Side-chain swaps in a minibinder against a CobE/GbiG C-terminal domain-containing protein

The target was a CobE/GbiG C-terminal domain-containing protein from Bacillales.

Target sequence: MYITDRLLSEEEKKQWLSNGVLYRPKTIILGIGCNRGTSEEEVEQVIRETLDELSLSFLSVRGIATIDLKKDEEALVSLTQKYGWTFQYYSPEQLNRVPIAHPSETVFKYTGAYGVSEPAAKLAAGTDSLLLTKKKDGNVTISVARVGDAS

Starting binder sequence: MKPKKYKLTLNFPNGKSLTFESSSEKLRKAFEDMKRVYLKAKKEGKDISKQIIVDYNDKPYSAISPNIKETKEYLSLTLTLKEIN

Here is the predicted structure of the unmutated complex.
Amino acid sequence: MYITDRLLSEEEKKQWLSNGVLYRPKTIILGIGCNRGTSEEEVEQVIRETLDELSLSFLSVRGIATIDLKKDEEALVSLTQKYGWTFQYYSPEQLNRVPIAHPSETVFKYTGAYGVSEPAAKLAAGTDSLLLTKKKDGNVTISVARVGDAS
Amino acid sequence: MKPKKYKLTLNFPNGKSLTFESSSEKLRKAFEDMKRVYLKAKKEGKDISKQIIVDYNDKPYSAISPNIKETKEYLSLTLTLKEIN
Repeated sequence: MYITDRLLSEEEKKQWLSNGVLYRPKTIILGIGCNRGTSEEEVEQVIRETLDELSLSFLSVRGIATIDLKKDEEALVSLTQKYGWTFQYYSPEQLNRVPIAHPSETVFKYTGAYGVSEPAAKLAAGTDSLLLTKKKDGNVTISVARVGDAS
Repeated sequence: MKPKKYKLTLNFPNGKSLTFESSSEKLRKAFEDMKRVYLKAKKEGKDISKQIIVDYNDKPYSAISPNIKETKEYLSLTLTLKEIN
């Protein structure tokens, strides 16, 4: 049995999958910020591209974490229902207790939090570190964490 | 009857423990095969640790003393991990 959340190289597939079973535990938390009304298709595309860039399996996604203002955002609700993902959201006060690399006064003005994707990912994964600190792609901001990742 | 759940517990050398649950049918065959291999190996006094590789946080691990427990609701695999040098 081979247990990983990574995408496998062709050499790894030949060596490990010919003689064993692959298990992909749900280890990945996606911190998501998005503009209101962003389509499900755009959010999913950013997720898939980001995981590919990090060589992580889409099948290892546990869920989405965001700010409580987005708890009813249709794209996030729909994606979590479609894939059976967890959906966790946090108040601005909760998010502001988490150290982040680049606090934003602009984001604070609109949301009450100095950041969304980074602190939400850290809180939901229970970790101080991120596999991806922050990426902005169109209407989506994404951060990636792995559960139990202590540096 | 509800579908059986498959439980994986990883006990890392640094004392941390992670538990994962799933009811996925994709995992049923994998866990049932591991149960079969475990019971045969236990009866024969053989070690199945080298048949299990965990890749986590860019580190490979092998299992030391894999343990399988089964209830009506769960089939559980617990792995005590050692880093591969």

All structures and binding outcomes described here are computational predictions, and none has been measured.

The first variant carried K26A/D33N in the binder's first helix and Y74Q in its fifth strand, where none of the old residues touched the target consistently. Predicted binding was about the same, and the starting design remained the reference, the best design so far. N33 rested against target V21, while A26 and Q74 made no steady contact.

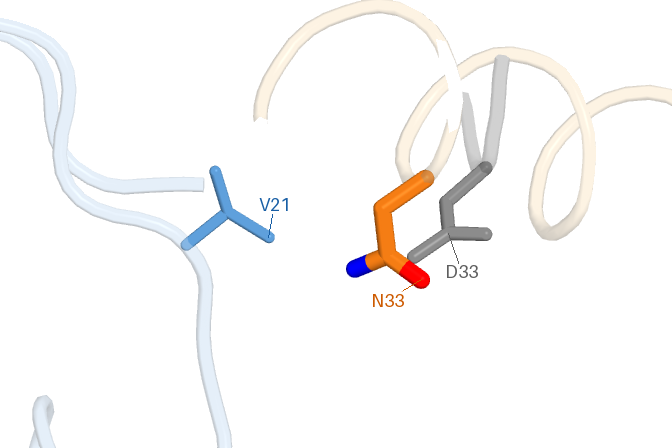
D33N is shown near target V21, with the old side chain in gray, the new one in orange and target residues in blue. In every panel, a dashed line is a polar contact in that particular model; a bond that most other predictions lack is treated as absent in the text.

The next variant combined I52M/I53M/N57R. In the binder's third strand, I52 grazed target M1 and I3, while I53 formed backbone hydrogen bonds with both and lay against target Y2. Loop residue N57 hydrogen-bonded to target R146 and D149. The variant underperformed in silico and could not be placed reliably. An arginine beside target R146 may have been repelled, although the flexible methionines could also have loosened the strand.

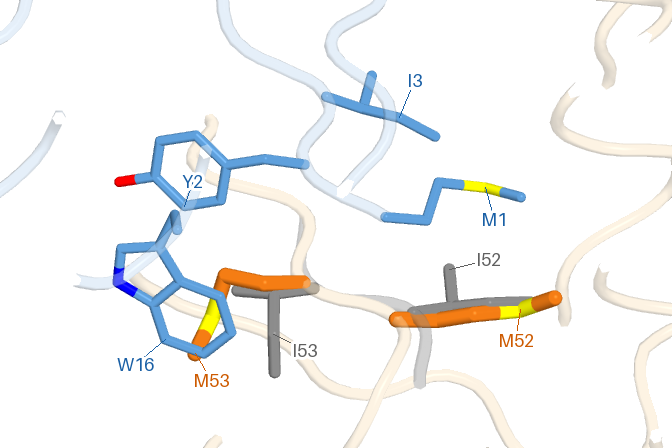
I53M and I52M are shown with target M1, Y2, I3 and W16.

L8K/L18F/F20A/M34R altered a hydrophobic surface of the binder. Strand residue L8 touched target I3 and Y23, L18 brushed target V147 and G148, F20 covered target P25, K26 and T27, and helix residue M34 met target M1. Predicted binding was much weaker, with no dependable bound structure. Putting charges against nonpolar partners while removing the F20 ring probably undermined the packing.

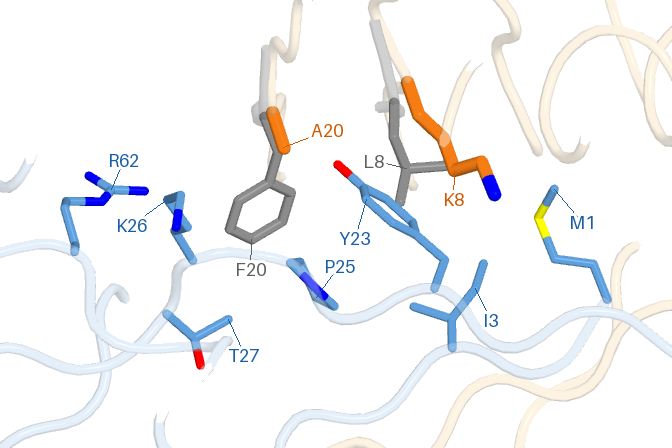
F20A and L8K are overlaid on the reference pose near target I3, Y23, P25, K26 and T27.

I53F/D55T/D58Y addressed the third strand and the following loop. I53 paired with the target's first strand, and D58 lightly touched target R6. D55 lay against target Y2, hydrogen-bonded to the target's I3 backbone and T4, and formed a salt bridge with R6. The modelled interface deteriorated sharply, leaving the binder's position uncertain. Losing both carboxylates near R6 was a plausible cause, as was the added aromatic bulk.

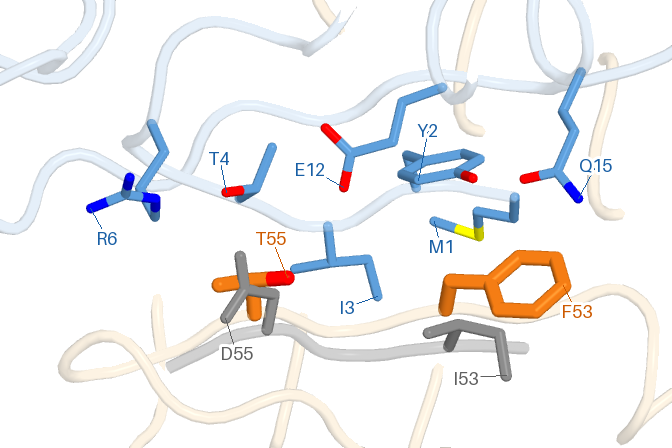
D55T and I53F are shown with target M1, Y2, I3, T4 and R6.

In L8V/V54Y/N57S, the replaced L8 and V54 both contacted target I3, and N57 bonded to target R146 and D149. These swaps were predicted to impair binding severely, and no credible pose emerged. Tyrosine may have been too large for the space beside I3, while the shorter valine and serine may have fallen short of their partners.

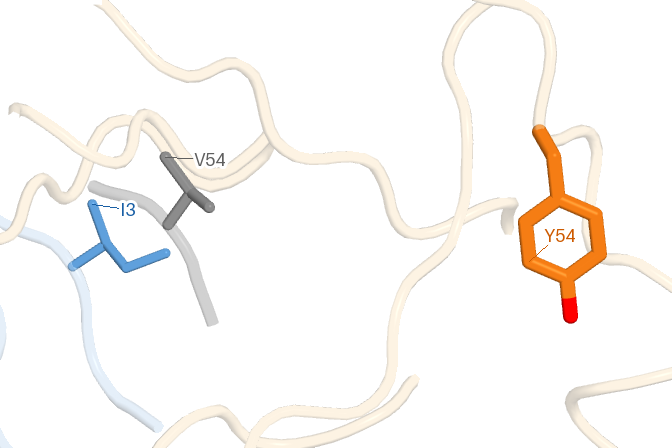
V54Y is overlaid on the reference pose beside target I3.

F20R/Q51S/V54I replaced the ring over target P25, K26 and T27, a loop residue whose backbone bonded to target M1, and the valine against target I3. Predicted binding was essentially unchanged, and the reference was kept. The binder sat differently, however: R20 hydrogen-bonded to the backbone of target N19, S51 grazed target K26, and I54 met target Y23. The result therefore said little about whether these side chains suited the original arrangement.

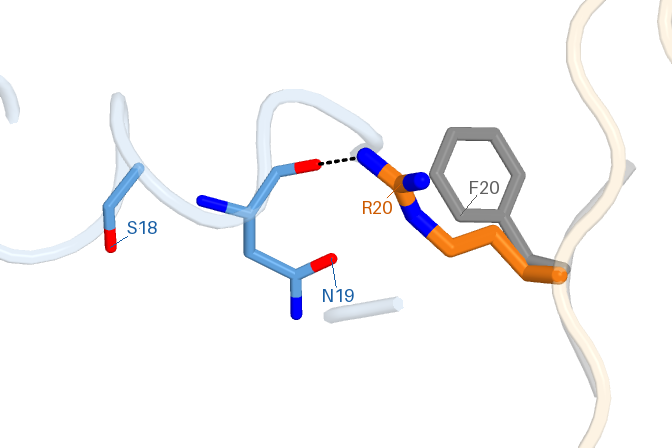
F20R is shown near target S18 and N19, with the reference binder overlaid on the variant's pose.

K26A/F31A/Q51H/L77A followed. Binder helix residues K26 and F31 had no steady target contact, Q51 bonded to target M1 through its backbone, and L77 in the fifth strand touched the same methionine. Predicted binding was much stronger, and this variant became the reference. H51 kept the backbone bond, while A31 and A77 made no steady contact. A26 now touched target Y23, binder A30 gained target M1 and Y23, and binder D33 gained M1, although L8 lost target I3. Smaller side chains may have let the helix settle closer. K26A had brought no evident gain in the first variant, so the benefit probably depended on the other swaps.

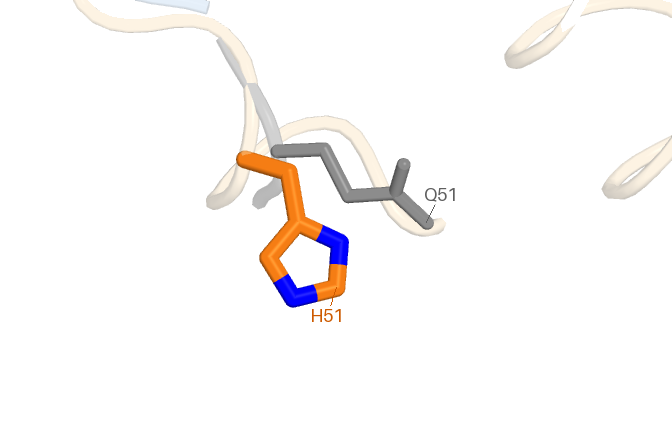
Q51H is shown, with no target residue close enough to be drawn.

L10E/L27K/D58N replaced a first-strand leucine with no steady target contact, a helix leucine against target Y23, and the aspartate that grazed target R6. The variant underperformed by a wide margin in silico, and its placement was unreliable. Lysine was probably a poor substitute for leucine against the tyrosine ring, and the charge at position 10 may have disturbed the binder's own fold.

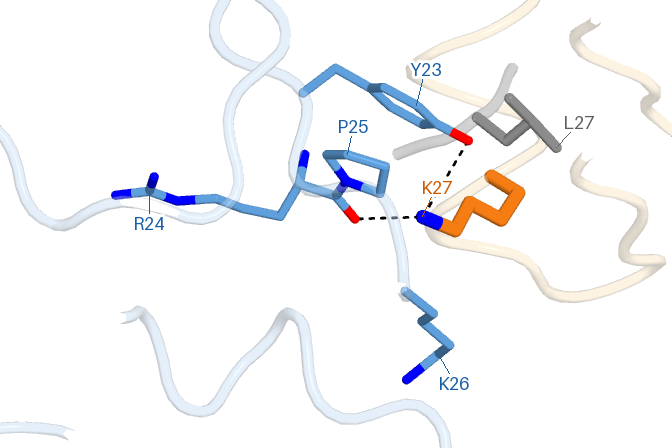
L27K is shown with target Y23, R24, P25 and K26.

A26L/D33T/D55H/N57L spanned the helix and the polar contacts. Binder A26 touched target Y23, D33 touched target M1 and V21, D55 engaged target I3, T4 and R6, and N57 bonded to target R146. The combination was predicted to weaken binding greatly and gave no trustworthy complex. Histidine lacks the negative charge that paired with R6, and a leucine side chain cannot hydrogen-bond to R146, so lost polar pairing was a likely contributor.

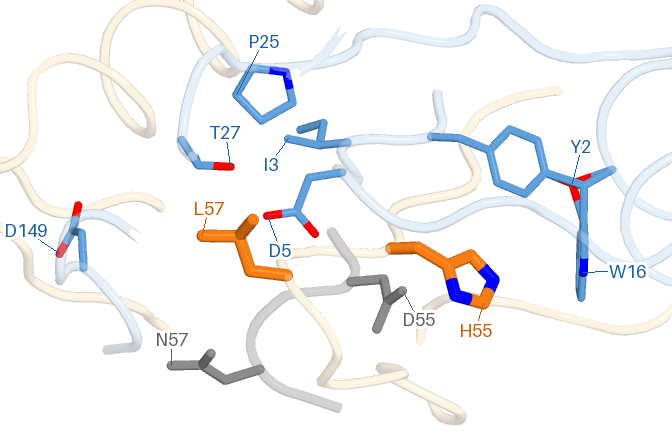
D55H and N57L are shown with target residues including Y2, I3, D5, T27 and D149.

H51Q/P66L/Y74Q restored glutamine where H51 bonded to the backbone of target M1, and changed residues in the fourth and fifth strands that had no steady target contact. The modelled interface improved, and these swaps were carried into the new reference. Q51 retained the backbone bond, L66 and Q74 formed no lasting contact, and binder Y56 lost target T27. The contacts did not explain the gain. Replacing proline, which lacks a backbone amide hydrogen, may have regularized the fourth strand.

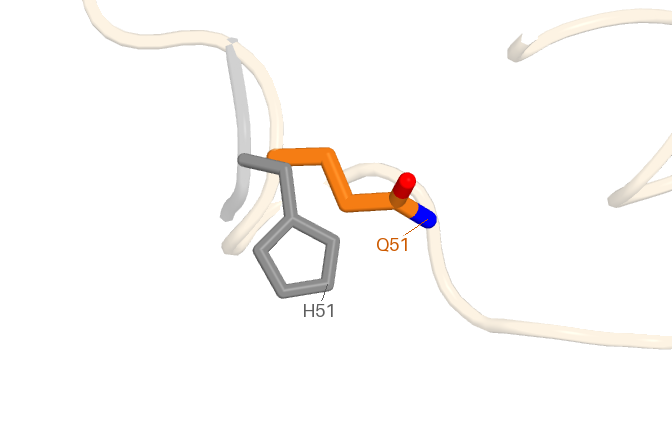
H51Q is shown, with no target residue near enough to appear.

A31V/D33N changed the helix, where A31 had no steady target contact and D33 lay against target M1 and V21. The pair was predicted to strengthen binding and became the reference. N33 kept V21, V31 made no steady contact, and binder residues 30, 33 and 52 lost their packing against M1. A neutral amide may sit more comfortably than a carboxylate beside nonpolar V21, or valine may have filled out the binder's core. Neither swap was tested alone, and D33N had been part of the first variant, which showed no gain.

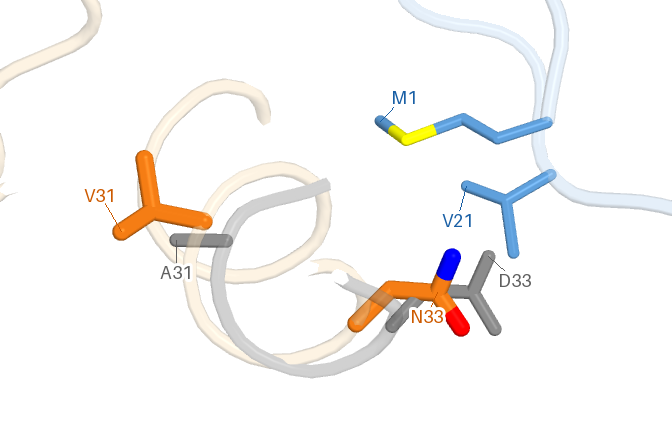
D33N and A31V are shown with target M1 and V21.

I52V/D55Y returned to the third strand. I52 only brushed target M1 and I3, whereas D55 contacted target Y2, I3, T4 and R6, the last through its salt bridge. Predicted binding was far weaker, and the binder could not be positioned with confidence. Because I52V was a conservative change at a marginal contact, replacing the small anion with a bulky neutral ring was the likelier cause.

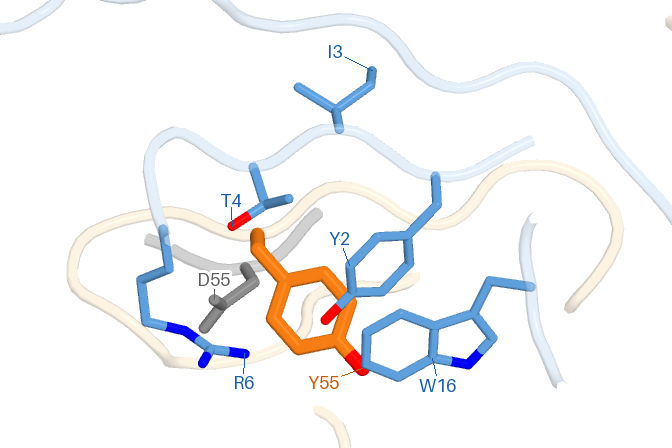
D55Y is overlaid on the reference pose with target Y2, I3, T4, R6 and W16.

F20Y/L27V/D55Y/Y56F again replaced the aspartate paired with target R6, along with F20 over target P25, K26 and T27, and L27 against target Y23. Binder Y56 lay along target R146 and hydrogen-bonded to the backbone of target V147. The modelled interface deteriorated markedly, without a reliable pose. D55Y may have been enough to account for this, although phenylalanine also lacks the hydroxyl that probably bonded to V147.

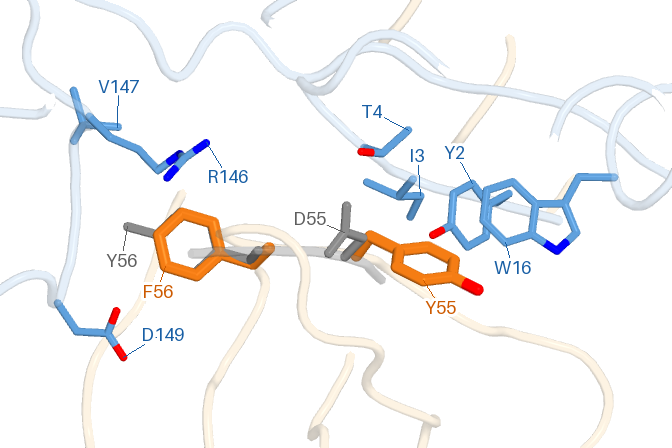
D55Y and Y56F are overlaid on the reference pose near target Y2, I3, T4, R146 and V147.

F20V/Q51V/I53E/V54F changed the ring over the target's P25 loop, together with Q51, I53 and V54, which ran alongside target M1, Y2 and I3. The swaps were predicted to impair binding heavily, and the bound arrangement was uncertain. Glutamate favors strands less than isoleucine and offers Y2 less nonpolar surface. Phenylalanine at position 54, like tyrosine earlier, may have crowded I3.

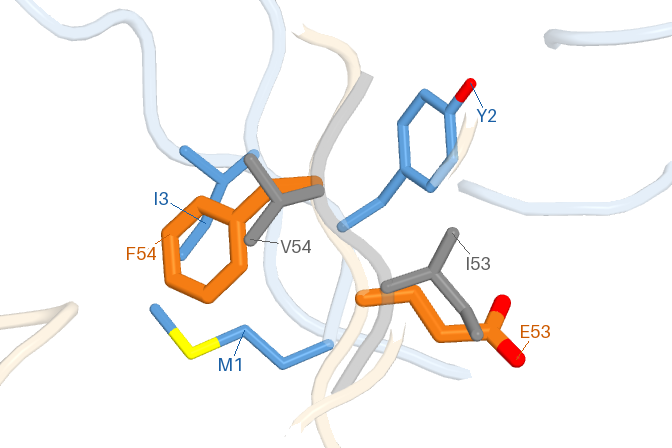
I53E and V54F are overlaid on the reference pose with target M1, Y2 and I3.

In F20W/A30L/Y56K, the outgoing residues were F20 against target P25, K26 and T27, A30 against target Y23, and Y56 against target R146 and V147. Predicted binding was much weaker, and no convincing complex was obtained. Tryptophan and leucine may have overfilled their sites, and lysine would have brought a positive charge close to R146.

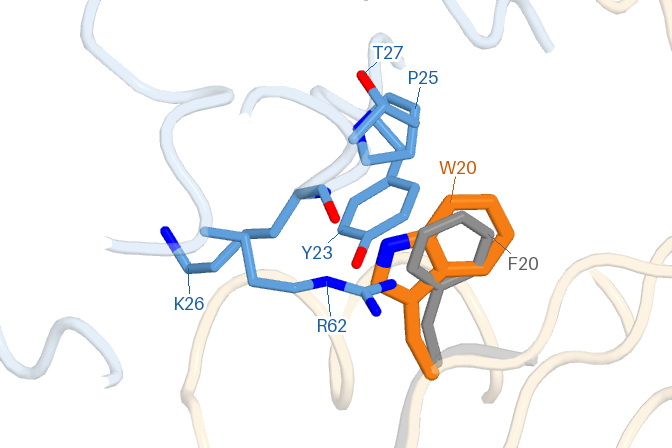
F20W is overlaid on the reference pose with target Y23, P25, K26, T27 and R62.

L8F/A26K/A30L enlarged binder residues that all touched target Y23. This variant strongly underperformed in silico. F8 met target I3 instead, binder K26 only grazed target Y23 and L59, and L30 contacted target M1 and Y23. Binder N33 exchanged target V21 for M1, L27 lost Y23, and D55 lost its packing on target Y2. The extra bulk probably displaced the helix, consistent with the earlier gain when smaller residues were introduced.

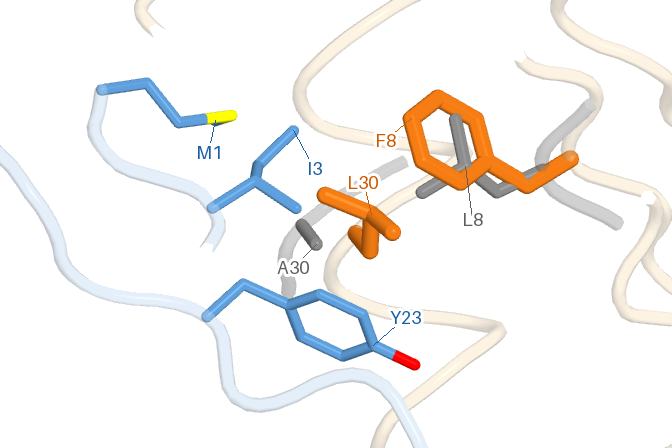
A30L and L8F are shown with target M1, I3 and Y23.

The best design overall was the reference established by A31V/D33N. It differed from the start by K26A/F31V/D33N/P66L/Y74Q/L77A, had a confidently modelled interface, and was predicted to bind much more strongly.

Final binder sequence: MKPKKYKLTLNFPNGKSLTFESSSEALRKAVENMKRVYLKAKKEGKDISKQIIVDYNDKPYSAISLNIKETKEQLSATLTLKEIN

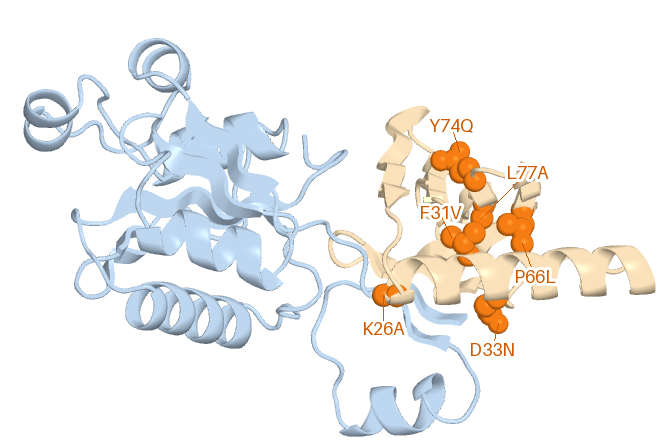
The final complex is shown with the target in pale blue, the binder in pale orange and the side chains that differ from the start as orange spheres.

For this target, the predictions favored a binder strand paired with target M1 to I3 through the backbones of Q51, I53 and D55, with nonpolar, branched I53 and V54 against target Y2 and I3. They favored aspartate at binder position 55 for target T4 and R6, and the hydrogen-bonding Y56 and N57 for target V147 and R146. Every variant that replaced D55 or N57 had weaker predicted binding. Around target Y23, the preferred binder residues were leucines at 8 and 27 and small alanines at 26 and 30, while F20 covered the target's P25 loop, M34 met target M1, and neutral N33 lay beside target V21.

The predictions argued against aromatic bulk at binder positions 53 to 55, larger residues facing target Y23, charges in the nonpolar contacts, and cations near target R146. Because swaps were always made in groups, these preferences remained inferences. The predicted gains came from variants that left the third strand intact and adjusted the helix or positions at and beyond the edge of the interface.